The target is an esterase, with this sequence: MQVVQKFLWNDRFVTVAMPVGYDEQNPKPFKTVIVQDGDYIFNKLIEDKPRNIMYVGIEPVDRNREYTPWEEKVDQAHYAGNANQYLDMLEFELIPFLKEHYHIFDEAEYLAIGGGSFGALVSLYALLTRPHLFGSYILMSASMWYPNFLDFIKNSKSIEYPRHIYWYVVSKTG

The starting binder is a nanobody: EVQLVESGGGLVQAGGSLRLSCVASGIDDDFLIAAWYRQPPGNERDWVATILADSVFYADSVKGRFTVSRDNAKNTLYLQMNSLEPEDTATYYCWDFVRLIWGQGTLVTVSS

The predicted pose of the binder on its target:
Amino acid sequence: MQVVQKFLWNDRFVTVAMPVGYDEQNPKPFKTVIVQDGDYIFNKLIEDKPRNIMYVGIEPVDRNREYTPWEEKVDQAHYAGNANQYLDMLEFELIPFLKEHYHIFDEAEYLAIGGGSFGALVSLYALLTRPHLFGSYILMSASMWYPNFLDFIKNSKSIEYPRHIYWYVVSKTG
Amino acid sequence: EVQLVESGGGLVQAGGSLRLSCVASGIDDDFLIAAWYRQPPGNERDWVATILADSVFYADSVKGRFTVSRDNAKNTLYLQMNSLEPEDTATYYCWDFVRLIWGQGTLVTVSS
Repeated sequence: MQVVQKFLWNDRFVTVAMPVGYDEQNPKPFKTVIVQDGDYIFNKLIEDKPRNIMYVGIEPVDRNREYTPWEEKVDQAHYAGNANQYLDMLEFELIPFLKEHYHIFDEAEYLAIGGGSFGALVSLYALLTRPHLFGSYILMSASMWYPNFLDFIKNSKSIEYPRHIYWYVVSKTG
Repeated sequence: EVQLVESGGGLVQAGGSLRLSCVASGIDDDFLIAAWYRQPPGNERDWVATILADSVFYADSVKGRFTVSRDNAKNTLYLQMNSLEPEDTATYYCWDFVRLIWGQGTLVTVSS
């Protein structure tokens, strides 16, 4: 069973599930997966399977603001489009915090980002806007309908980094 | 109605090559975001490669041996598979992330 710690950080809860055999004095290399919607999706990921992976669940302060790339109004919903600021917080605040306090390995080959729906949208946005940061992407039913997002992808620059994209979709076994 | 149809699978000797095709029927749009997956017998469906606009990303197990390309004039996505190994035996599926549809799959069997 992985050891789990939950704490308040930067006005939101962060939950860390420690890798199996974690030894901060002499750490064996491990991957770190930063997961959006840290309370919901995190529970599905940390089943009773021992793993040499650190899972970091981060709860949003405001999902409609932090997980969307630009401002949009769709029907009665308003999306403020602060994903750039959110990803800056991950890159320049959260990851350095994890390195200092949890001794994570922060080269791209050891870092993954993921989530579901809008959490997958902001994770994919990270690939498109800061492709140097995460080596792996875990995308669960990404919200590809977000206005103008497909056009953004079409106009994006070629990504020359080798990256791993684990894209999960709803599948019907029948 | 829109459908994806994979073809080009078959029996091949280890070290051989195959080219898989995925043709989108009933539409005139290009593939923007699409992927190849494979399901080995008795196993889960594994990611093989993704084309995202002009970028292509590969699983480590196929990098250097497999190449994804597309032909917009034919609404076709390709998977060129070289240096095939018995571990590449699987049903290969095409997925379109814009239309959210799967193809029916094409079986590749690599014999030693």

The site is largely hydrophobic, spanning a target helix (L150, I153, K154), a strand (H164, I165) and nearby loops (I159, R163, W167, V169). Initially, the nanobody's CDR1 lies against the helix, CDR2 stretches from helix to strand, and CDR3 meets L150, W167 and V169, with framework residues also contributing. Numbering is sequential along each chain rather than by an antibody scheme, so every residue numbered above 112 is the target's. All mutations are in the nanobody, each step starting from the best design so far, the template. However plausible they look, the structures and binding effects here are computed predictions, not measurements.

The first step, S55->Y/W95->L, is predicted to weaken binding greatly. In the template, S55 in CDR2 hydrogen-bonds to the backbone of target I159, and W95 in CDR3 rests against V169. The variant cannot be placed reliably on the target, so either mutation could be responsible.

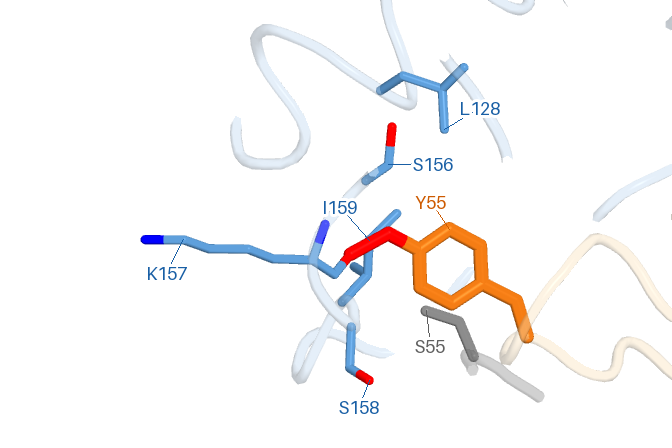
S55->Y near target L128 and S156 through I159, with the old side chain gray, the new one orange and target residues blue. The close-ups each come from a single predicted structure, whose polar contacts are dashed; the discussion ignores those that don't recur across predictions.

A53->N/L100->E is predicted to strengthen binding. Where A53 in CDR2 only touches target I153, asparagine lies against I153 and K154 and hydrogen-bonds to the backbone of I153, K154 and S156. An amide suits the free backbone groups at a helix end, which may explain the gain, though it is not tested alone. In CDR3, L100 has no lasting contact and E100 merely grazes T173, while framework D60 loses its packing against H164. This variant becomes the template.

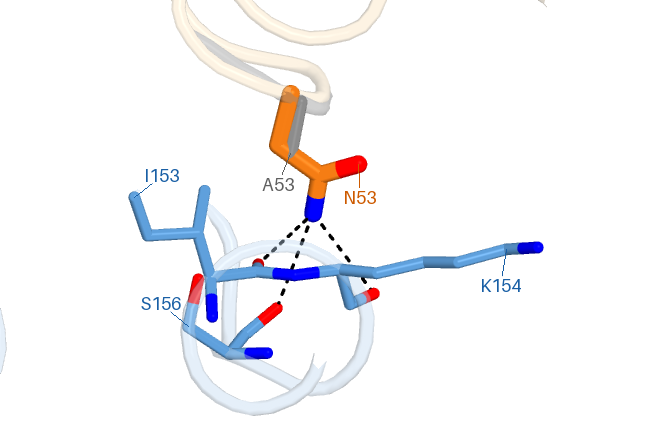
A53->N beside target I153, K154 and S156.

With I33->F/A34->M/S55->N, the nanobody is predicted to bind more tightly. I33 in CDR1 touches target I153 and W167, whereas phenylalanine reaches L124, L139 and M144 along with W167, suggesting that the ring fills a hydrophobic recess better. N55 keeps serine's hydrogen bond to the I159 backbone and adds packing against S158 and I159. Position 34 has no stable contact before or after. The contributions cannot be separated, and all three mutations carry forward.

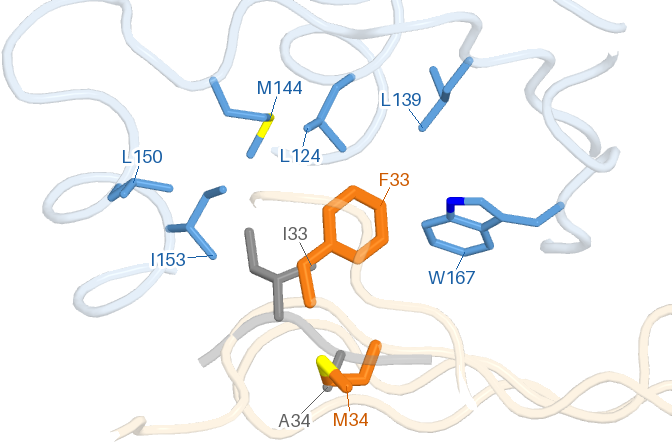
I33->F/A34->M with target L124, L139, M144 and W167.

F33->W/L52->I is predicted to weaken binding sharply. The template has F33 among target L124, L139, M144 and W167, and L52 against I153, but the variant has no dependable binding geometry. The indole may be too large for the recess, or isoleucine's branching may fit poorly against the helix. The template stands.

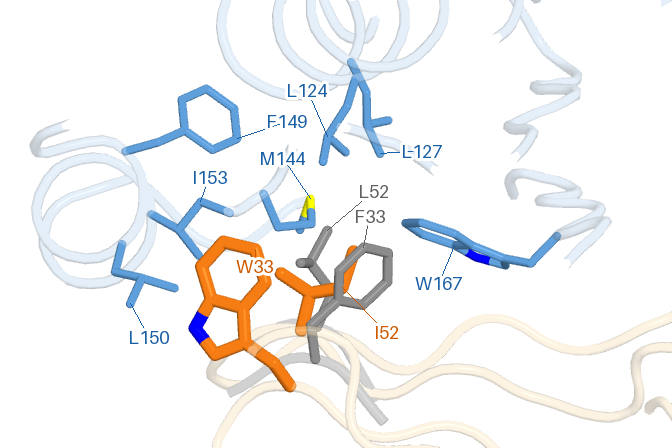
F33->W/L52->I with target L124, M144, I153 and W167.

The L32->Y/F57->V/Y58->F variant is predicted to bind far more weakly. L32 ordinarily leans on target L150 and K154, F57 covers I159, I165 and W167, and Y58 makes no persistent contact. The new contacts are uncertain. Valine probably cannot span the surface that the F57 ring covers, although the other mutations may share the blame.

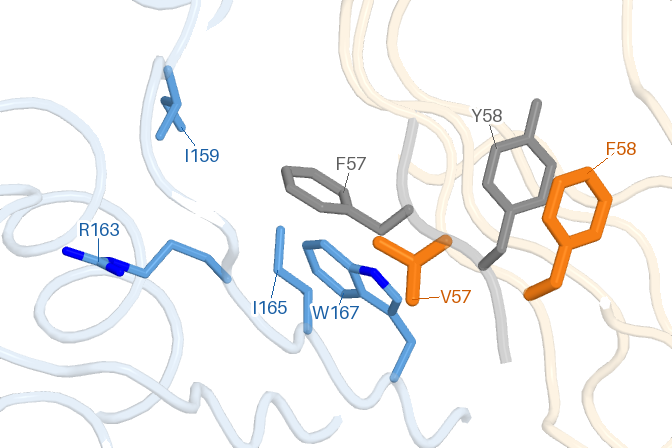
F57->V/Y58->F near target I159, R163, I165 and W167.

Next, D30->Q/N55->W is predicted to weaken binding substantially. D30 in CDR1 forms a salt bridge with target K154, and neutral glutamine leaves no stable contact in its place. W55 retains packing against S158 and I159 and reaches L128 and K157, but gives up the hydrogen bond to the I159 backbone. The added surface apparently does not repay the lost polar interactions.

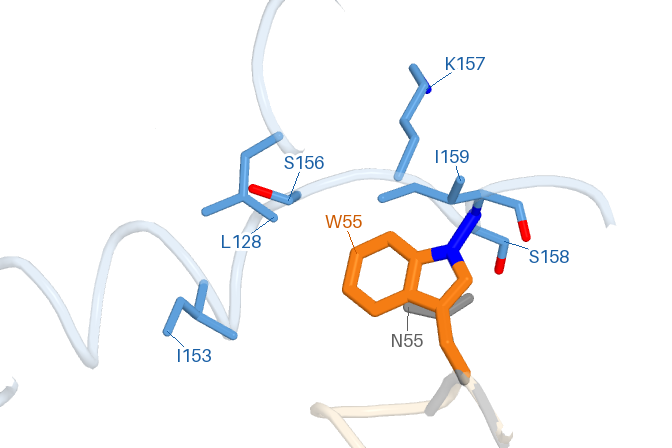
N55->W beside target L128, K157, S158 and I159.

In CDR3, V98->I/E100->A is predicted to weaken binding. V98 touches target M144 and L150, while isoleucine keeps only L150. In this template E100 sits against S141 and hydrogen-bonds to it, and alanine does neither. Either loss could matter, and the pair is not kept.

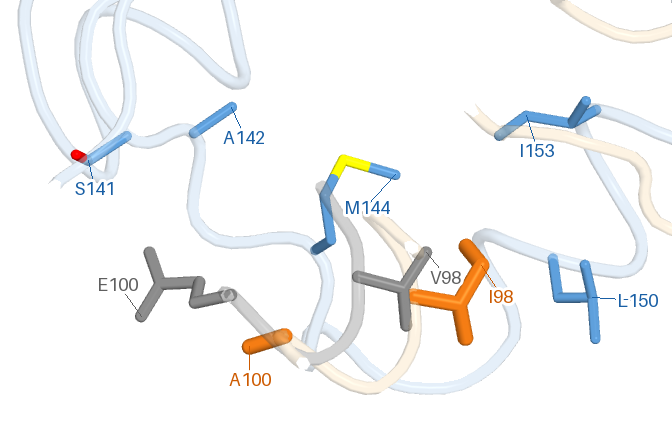
V98->I/E100->A with target S141, M144 and L150.

With L32->Y/L52->V/F97->R, predicted binding is much weaker. The original side chains all make nonpolar contacts: L32 with target L150 and K154, L52 with I153, and F97 with W167. No trustworthy arrangement emerges for the variant, but putting a charge in place of a ring while reshaping the contacts with the helix could well spoil the fit.

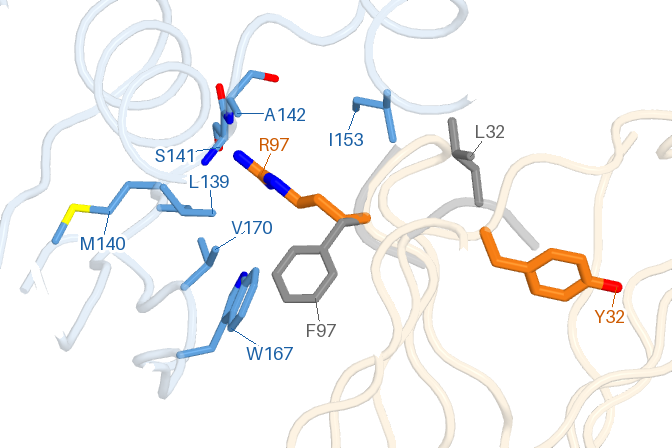
L32->Y/F97->R, with the variant laid onto the template's pose, near target L139, S141, I153 and W167.

L52->Y/F97->Y is predicted to weaken binding severely. L52 and F97 contact target I153 and W167 respectively, and where the tyrosines would sit is unresolved. Extra bulk, or a hydroxyl buried without a partner, may be costly on this hydrophobic surface.

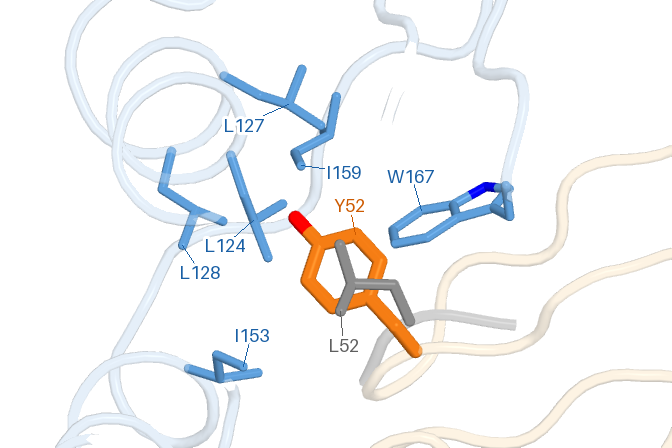
L52->Y among target L124, L127, L128, I153 and I159.

After N53->L/F97->R/E100->N, the nanobody is predicted to bind far more weakly. This step alters N53, hydrogen-bonded to the backbone of target I153 and K154; F97, lying against W167; and E100, hydrogen-bonded to S141. Leucine cannot reproduce the amide's bonds, but without a reliable model of the complex, the cause remains open.

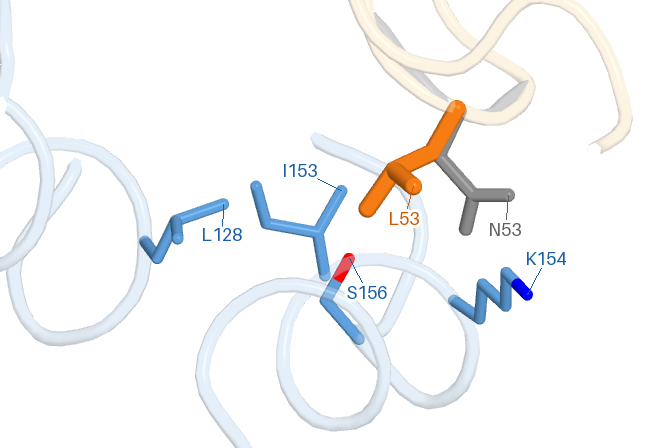
N53->L, with the variant superimposed on the template's pose, beside target I153, K154 and S156.

T50->M/F57->I, in CDR2, is predicted to weaken binding greatly. T50 touches target W167, next to the contacts that F57 makes with I159, I165 and W167. The variant's placement is uncertain. Isoleucine may be a poor substitute for a flat ring, or the longer methionine may crowd the interface.

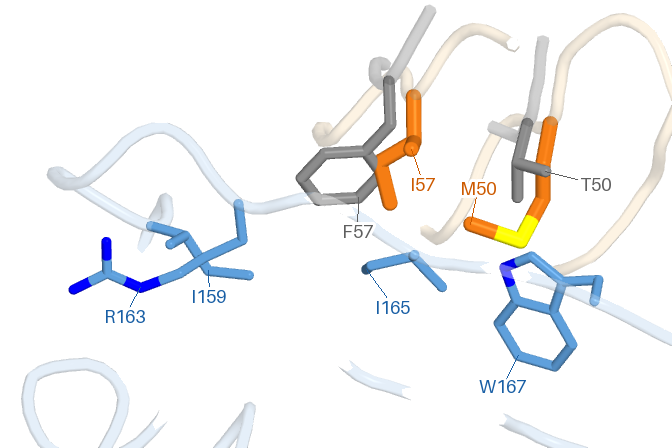
T50->M/F57->I with target I159, R163, I165 and W167.

At the same positions, T50->R/F57->L gives much weaker predicted binding. The same contacts are at stake, and their replacements cannot be defined. Hydrophobicity alone may be insufficient at 57, though a long, charged arginine beside target W167 could equally explain the result.

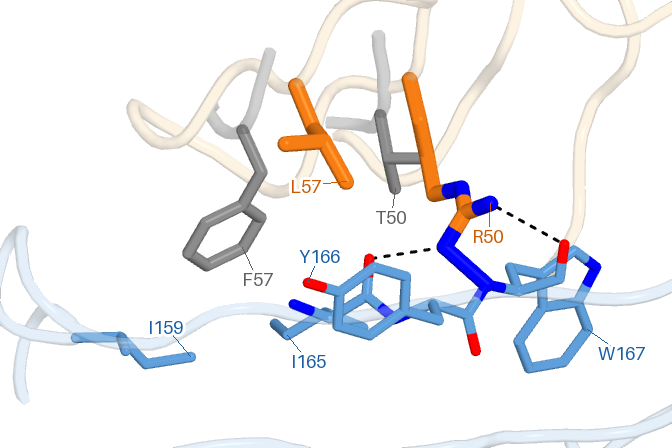
T50->R/F57->L with target I159, I165, Y166 and W167.

V98->I/R99->H is predicted to strengthen binding. I98 keeps valine's contact with target L150 and loses M144, neither residue at 99 engages the target steadily, and framework Y37 loses its packing against V169. These contacts do not explain the gain. Since V98->I also appears in the earlier pair with E100->A, the differing outcomes probably reflect its partner mutations. The template now takes I98 and H99.

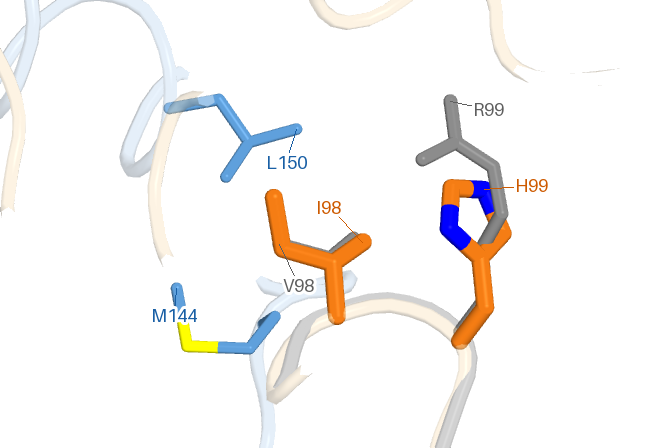
V98->I/R99->H near target M144 and L150.

The T50->R/Y58->H variant is predicted to bind much more weakly. In the current template, T50 sits against target I165 and hydrogen-bonds to its backbone, while Y58 only brushes R163 and H164. No reliable complex results. Arginine seems the likelier culprit because it replaces a small residue in close contact, but it is not tested alone.

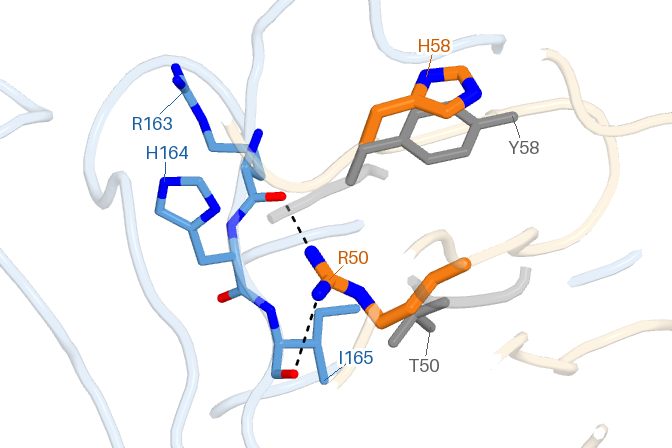
T50->R/Y58->H beside target R163, H164 and I165.

N55->Y/F57->D is predicted to weaken binding by a wide margin. It removes the amide bonded to the backbone of target I159 and the ring lying across I159, R163 and I165. The new contacts are unresolved, but aspartate probably suits the two isoleucines poorly, even with R163 nearby. The template is unchanged.

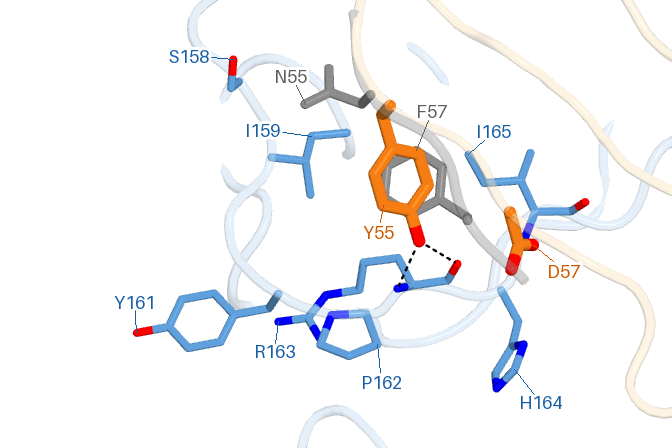
N55->Y/F57->D with target S158, I159, R163 and I165.

The best design overall carries I33->F/A34->M/A53->N/S55->N/V98->I/R99->H/L100->E. It is predicted to bind far more tightly than the starting nanobody, through a confidently modelled interface.

Its sequence is: EVQLVESGGGLVQAGGSLRLSCVASGIDDDFLFMAWYRQPPGNERDWVATILNDNVFYADSVKGRFTVSRDNAKNTLYLQMNSLEPEDTATYYCWDFIHEIWGQGTLVTVSS

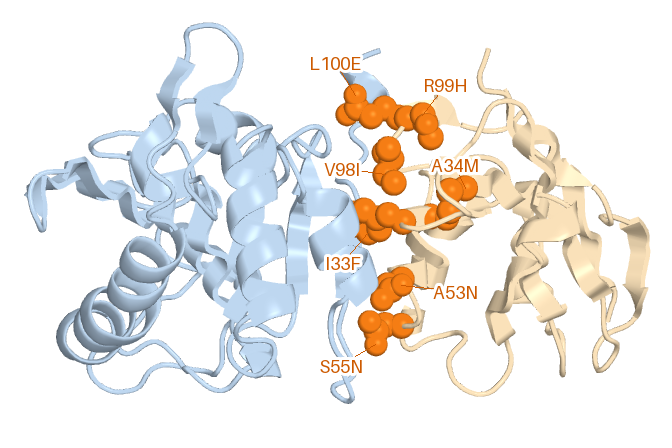
The whole final complex, with the target pale blue, the nanobody pale orange and side chains that differ from the start shown as orange spheres.

For this target, the predictions favor a closely fitted hydrophobic center. Nanobody F33 sits among target L124, L139, M144 and I165, and F57 spans I159, R163 and I165. Aliphatic L32, L52 and I98 cover the helix, while aromatic W47, W95, F97 and W102 line the stretch from H164 to V169.

Around that center, they favor compact polar side chains that reach the target's backbone: N53 to I153 and K154, N55 to I159, and T50 to I165. Further hydrogen bonds link nanobody Y37 to the W167 backbone, E44 to S171, D60 to H164 and E100 to S141. An acid at 30 may also be worth keeping.

The predictions argue against larger residues at 50, aromatics at 32 or 55, tryptophan at 33, replacing L52 or F97, and losing the ring at 57. Each warning comes from combined mutations, so it is firmest where the pattern recurs with different partners, as at 52, 55 and 57.